# Shaping a minibinder against an Immunity protein 30 domain

The target is an Immunity protein 30 domain-containing protein from Bacillota.

Target sequence: MDINIEAKKLKDNRLLKTEEEIRNFEQAVENIISMKDVNNIKYLCLGFDDSTEHDEVMFGLIHAIESYDKMFGAEEALAKLAEAIPDMYPHAKEWVKVLHKRILNDAPSRKIYVKVISNSDSSIKKTVIDLFSDIMEKNPSKFEMAVNEFLAGLN

Starting minibinder: MTEQERKYRREAFRYLWRFEEENGYLEYEKAEAAIEEMVALFLSGAIDPFADDAADDIEELIRRYQ

The predicted pose of the binder on its target:
């Protein structure tokens, strides 16, 4: 099973315009997960697109990526997610926001992500700071406490 | 996984997504357990995910995993 073939299937089908595209996309996700390699998170992240016709399939991809926290530990999995962020802009910017809202909503993951982002290169750190600021501004009643805690912990 | 299971799994994710946007996100393991139960109920015919009144039953199911 070749990771590059499966990643190409994700990218080529991510707009999910037909039943065949959906089937190919979901099969590629399952195949990639079956390889049990945390380094494949970046390939799964290529499956996101803000123009997709099926958000429910994208949500399934989010849960697939999050399954790596259990398999490999949250720190390693979140570090690989952070490394993938640059390859998701601009075409999957809204899905990056969704992934990060989920991190903010889970206090253990949020605490680990402080360490991950503190150790990330400056462009990734800036992107996450800007993203969390935007999330807080758009829904302060839900996210203000979590974002403020995260930003206060950054070095 | 069969084609029917895949279709029901997508419906389960759609319901979970809607629930989580309104009610807060479930922990990963609880979310996966809720998905598995929904798919099982859809396959058995105990809940028809396409019925007009299915959302209330499904929301109550997901709430048990909070």
């Amino acid at each position: 099973m070749d990771i590059n073939i499966e990643a190409k299937k994700l990218k080529d089908n991510r707009l999910l315009k037909t039943e065949e595209e959906i089937r190919n996309f979901e099969q590629a996700v399952e195949n990639i997960i079956s390889m049990k390699d945390v380094n494949n998170i970046k390939y799964l992240c290529l499956g996101f697109d803000d123009s997709t016709e099926h958000d429910e399939v994208m949500f399934g991809l989010i849960h697939a990526i999050e399954s790596y926290d259990k398999m490999f530990g949250a720190e390693e999995a979140l570090a690989k997610l952070a490394e993938a962020i640059p390859d998701m802009y601009p075409h999957a910017k809204e899905w990056v926001k969704v992934l990060h809202k989920r991190i903010l909503n889970d206090a253990p993951s949020r605490k680990i992500y402080v360490k991950v982002i503190s150790n990330s290169d400056s462009s990734i750190k800036k992107t996450v700071i800007d993203l969390f600021s935007d999330i807080m501004e758009k829904n302060p009643s839900k996210f203000e406490m979590a974002v403020n805690e995260f930003l206060a912990g950054l070095n | 996984m069969t084609e029917q299971e895949r279709k029901y799994r997508r419906e389960a994710f759609r319901y979970l997504w809607r629930f989580e946007e309104e009610n807060g996100y479930l922990e990963y393991e609880k979310a996966e357990a809720a998905i598995e139960e929904m798919v099982a109920l859809f396959l058995s015919g105990a809940i028809d995910p396409f019925a007009d009144d299915a959302a209330d039953d499904i929301e109550e199911l997901i709430r048990r995993y909070q």

All structures and binding effects here are computed, and none has been tested experimentally.

## The binder's first helix

The predicted effect of E3A is weaker binding. Binder E3 sits near the like charge of target E19 but forms a salt bridge with target R23. Alanine makes no lasting contact, and the bridge from binder R6 to target E30 also goes. These losses seem to outweigh any relief from repulsion, so the starting design remains the running best.

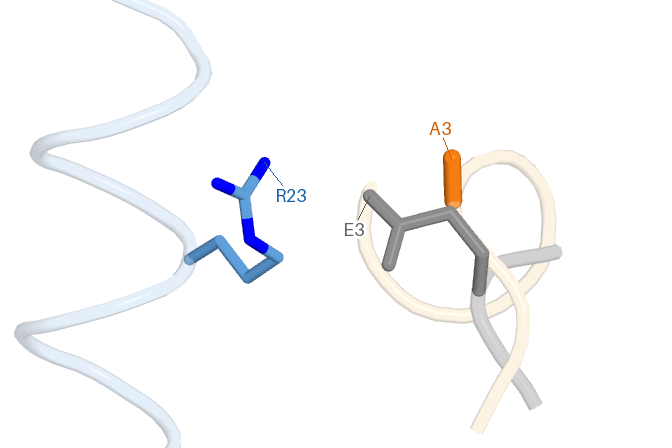
E3A beside target R23, with the old side chain gray, the new one orange and target residues blue. Throughout, dashed lines are the polar contacts of just the one model drawn; the discussion ignores those that don't recur across predictions.

For R14Y, the predicted outcome is a loss of affinity. Binder R14 lies against target E56, whereas tyrosine leans on target F59. Trading a positive charge beside an acid for an aromatic contact appears to be a poor exchange.

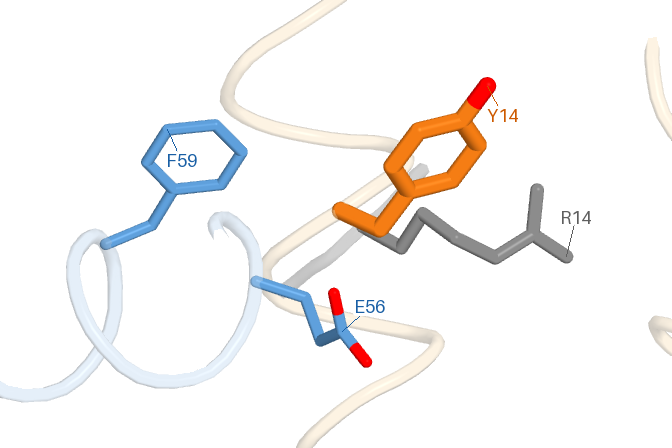
R14Y with target E56 and F59.

Mutant R10Y is modelled as a far looser binder than the running best. Binder R10 forms salt bridges with target E19 and E26 and rests against I22, E26 and V57. The mutant cannot be placed reliably, so its contacts are unknown, but a neutral ring could not replace those charge pairs.

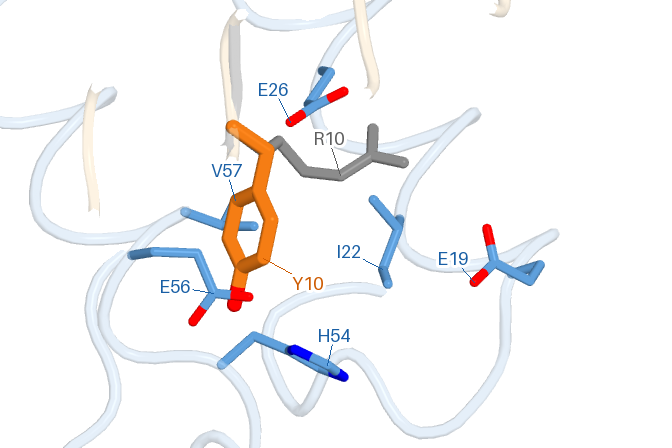
R10Y laid onto the earlier design's pose, with target E19, I22, E26, H54, E56 and V57.

F13N loosens the predicted grip. Binder F13 covers target F59, G60 and H63, while asparagine only grazes E56, G60 and H63. Binder W17 also loses target V98. A small polar side chain probably leaves this patch underfilled.

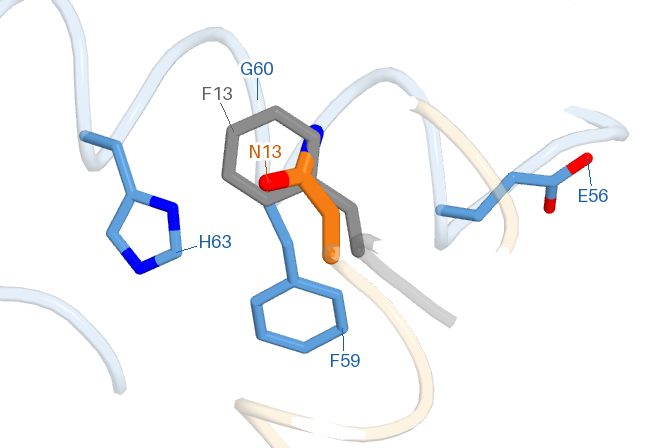
F13N with target E56, F59, G60 and H63.

## Helix 2, the loop and the surface around target H63

E29D is expected to strengthen binding. In helix 2, binder E29 both lies against target K70 and forms a salt bridge with it. Aspartate keeps only the bridge. The shorter acid may hold it with less flexibility, though the contacts alone do not explain the gain. This mutant becomes the running best.

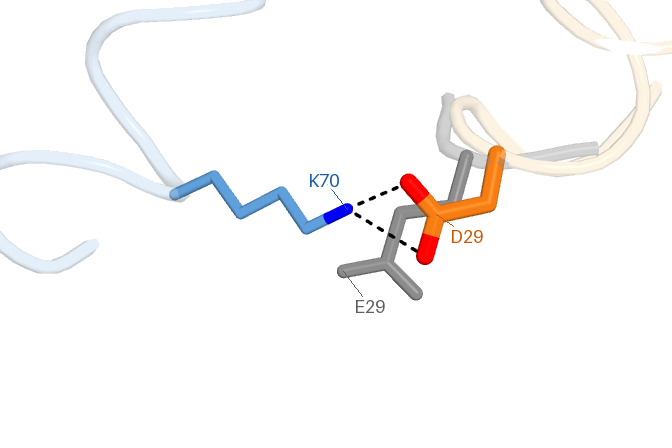
E29D with target K70.

For F13L, the predicted affinity is about the same. Leucine keeps target F59 and G60 but gives up H63. Elsewhere, binder D29 settles against target K70 and binder Y25 leaves target K101. Taken with F13N, this suggests that hydrophobic bulk matters more here than an aromatic ring. The running best keeps F13.

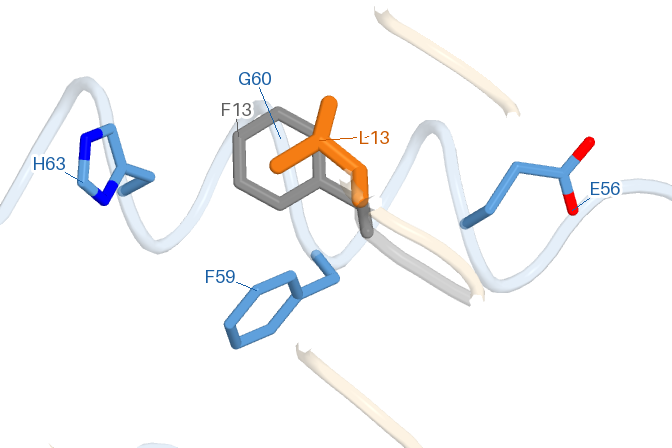
F13L with target E56, F59, G60 and H63.

Mutant A31S is predicted to bind far more tightly than the running best. Binder A31, in helix 2, only brushes target H63, and serine brushes both H63 and R102. Binder F13 gains target E56, and binder Y28 gains a hydrogen bond to the backbone of target H63. A small hydroxyl may suit this polar spot and help seat its neighbors, although its own light contacts hardly explain so large a gain. S31 is carried forward.

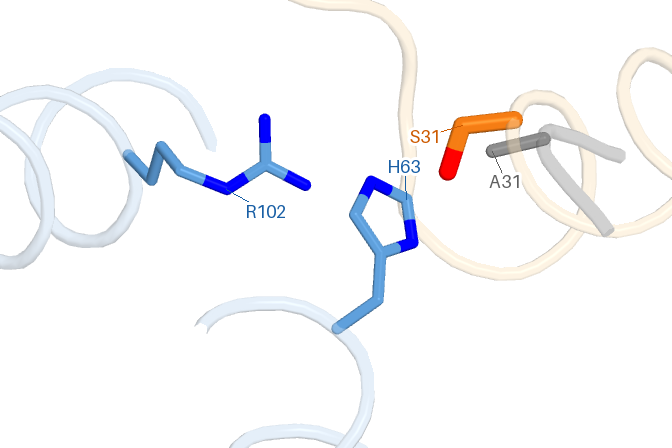
A31S with target H63 and R102.

With Y28F, the modelled grip slackens. Both rings at this helix 2 position lie against target H63, E66 and S67, but phenylalanine loses the hydrogen bond to the H63 backbone. The missing hydroxyl is the likely cause, and Y28 stays.

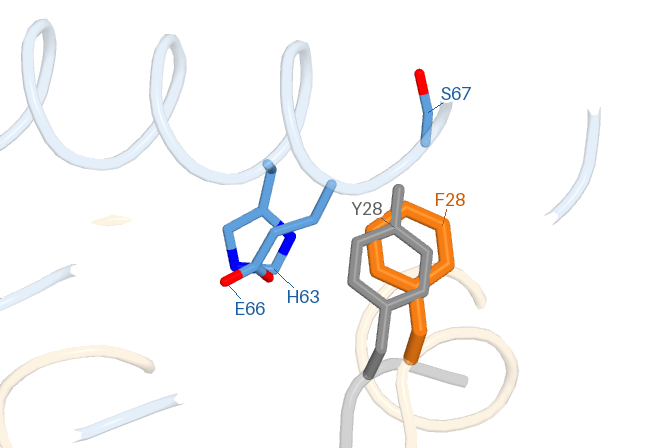
Y28F with target H63, E66 and S67.

The predicted effect of E27T is stronger binding. Binder E27, in the loop, has no stable partner, while threonine lightly touches target N105 and D106. Binder L26 gains a backbone hydrogen bond to target N105, and binder Y25 and E3 gain packing against target V98 and R23, respectively. Removing an acid near D106 may let the loop settle. Binder Y28 loses its contacts with target H63, so that hydrogen bond appears dispensable in this setting. T27 joins the running best.

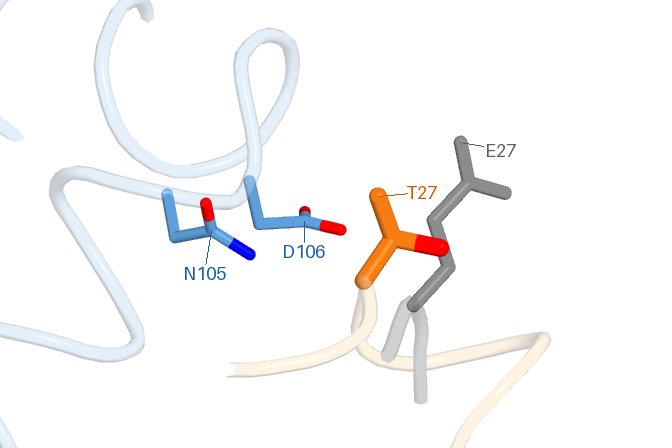
E27T with target N105 and D106.

## The faces of the two helices

For W17D, the predicted outcome is a large loss of affinity. Binder W17, in helix 1, spans target D55, F59, W95 and V98, and aspartate retains only F59. Contacts from binder E3, L16 and L26 disappear too. The substitution probably empties a largely hydrophobic site while putting a negative charge near target D55.

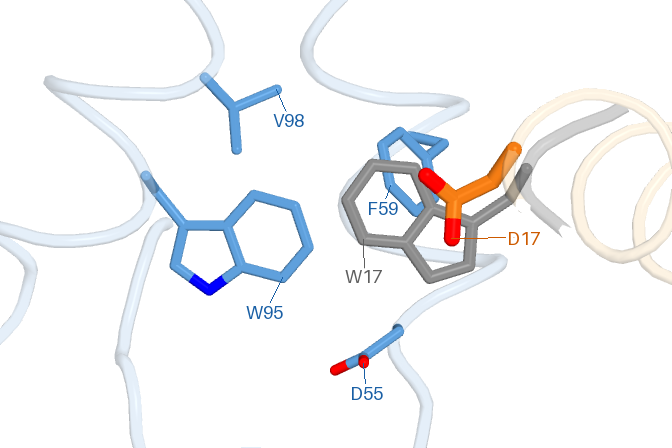
W17D with target D55, F59, W95 and V98.

Mutant R10K is modelled as a looser binder than the running best. Lysine keeps the salt bridge to target E26 and the contacts with I22 and V57, but no longer lies against E26. Binder E3 also loses its packing on target R23. Charge alone seems insufficient, and arginine's broad, flat tip may fit better.

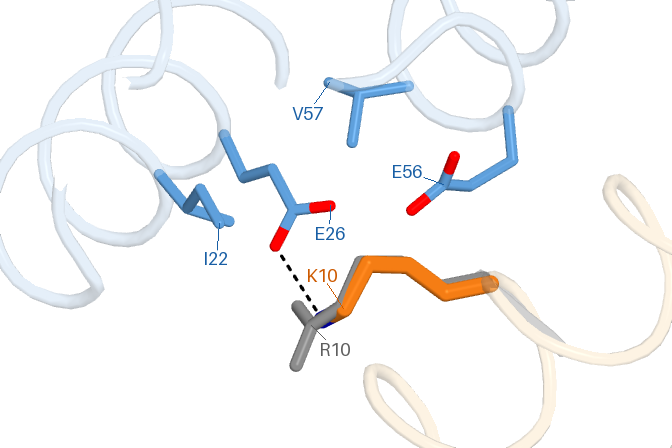
R10K with target I22, E26, E56 and V57.

L16W greatly loosens the predicted grip. Binder L16, in helix 1, rests on target F59, and the tryptophan mutant has no dependable bound pose. The larger ring may crowd the interface, but no contacts are available to confirm this.

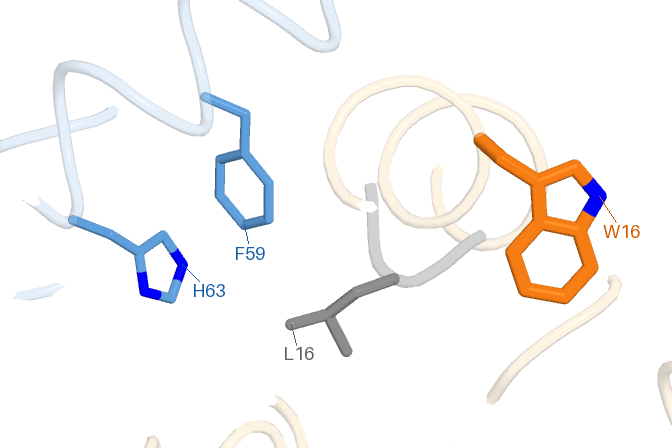
L16W laid onto the earlier design's pose, with target F59 and H63.

I35V is expected to leave binding neither stronger nor weaker. Either side chain at this helix 2 position just skims target H63, so removing one carbon changes little. The running best retains I35.

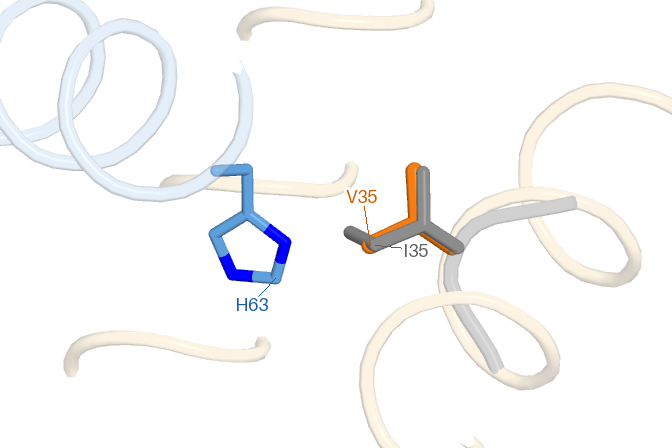
I35V with target H63.

For R14I, the predicted outcome is a loss of affinity. Isoleucine still touches target E56 but cannot form the salt bridge that arginine makes in the running best. Binder R10 and Y28 gain contacts, while binder E3, L16 and W17 lose target R23, F59 and W95, respectively. As with tyrosine, the missing charge is a plausible cause.

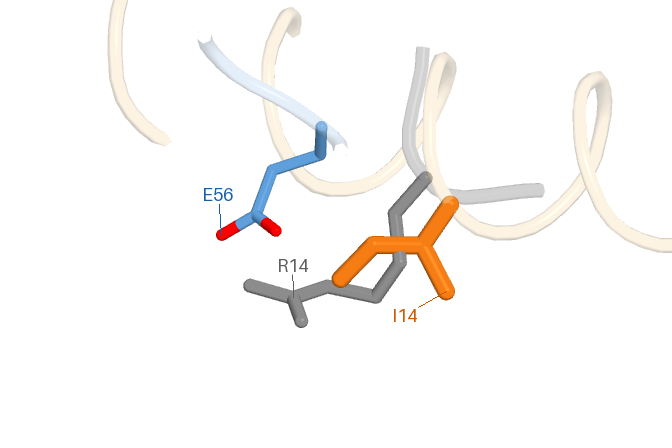
R14I with target E56.

## Around target R102 and E56

Mutant E20Q is predicted to bind more tightly than the running best. Binder E20, in helix 1, forms a salt bridge with target R102. Glutamine hydrogen-bonds to R102 instead and also lies against F59. Binder Y25 trades target V98 for F143, and binder E3 loses its packing on target R23. A neutral amide may be easier to bury beside an aromatic ring while keeping its polar partner. Q20 is carried forward.

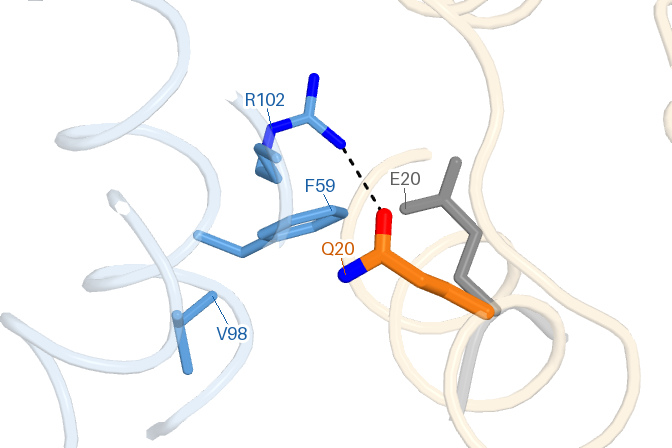
E20Q with target F59, V98 and R102.

With L26M, the modelled grip weakens. The backbone hydrogen bond at this binder loop position switches from target N105 to R102. Binder Y28 leaves target R102 and D106 for H63 and S67, and binder S31 gains packing on H63. Leucine may matter by holding the loop's shape, and it stays.

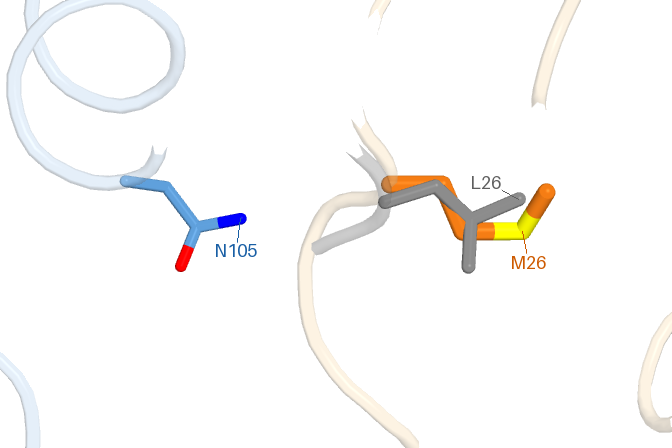
L26M with target N105.

The computed effect of R14V is weaker binding. Valine touches target E56, as arginine does. Binder Y25, L26 and Y28 pick up contacts, but binder R10 loses its packing on target E26, binder Q20 its hydrogen bond to target R102, and binder Y25 its contact with target F143. All three neutral replacements fare worse, suggesting that a long, positive side chain suits this spot even when no salt bridge shows.

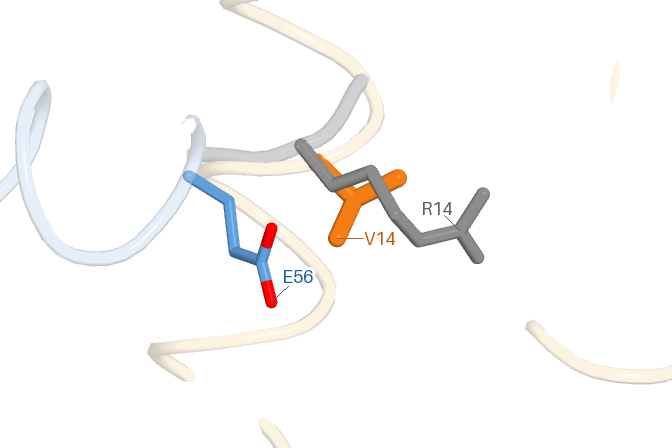
R14V with target E56.

## What the target wants from a binder

The best design overall carries E20Q+E27T+E29D+A31S. It has a confidently modelled interface and is predicted to bind far better than the starting design.

Final minibinder: MTEQERKYRREAFRYLWRFQEENGYLTYDKSEAAIEEMVALFLSGAIDPFADDAADDIEELIRRYQ

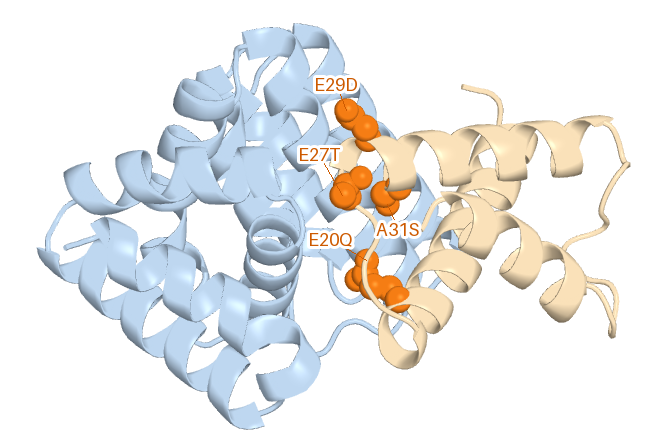
The final complex, with the target pale blue, the binder pale orange and the side chains that differ from the start as orange spheres.

The predictions favor a hydrophobic center on helix 1, built around target F59. Binder W17 reaches on to target W95 and V98, position 13 takes phenylalanine or leucine, and position 16 prefers leucine to tryptophan. Beside this center, they favor arginines facing the target's acids: binder R10 at E26, R14 at E56 and R6, which was never varied, at E30.

Near target H63, R102, N105 and D106, the models prefer neutral polar side chains at binder Q20, T27 and S31. In the final model, S31 hydrogen-bonds to both H63 and R102. Binder Y25 and L26 hold target N105 through backbone hydrogen bonds, and binder Y28 lies against target E66, R102 and D106. Acids are favored at binder E3 and D29, although neither keeps a steady contact in the final model, while position 35 tolerates valine.

The predictions argue against small polar or charged residues in the hydrophobic center, bulky rings at binder positions 10 and 16, and neutral replacements for R14. Even the conservative substitutions R10K, L26M and Y28F are expected to cost affinity.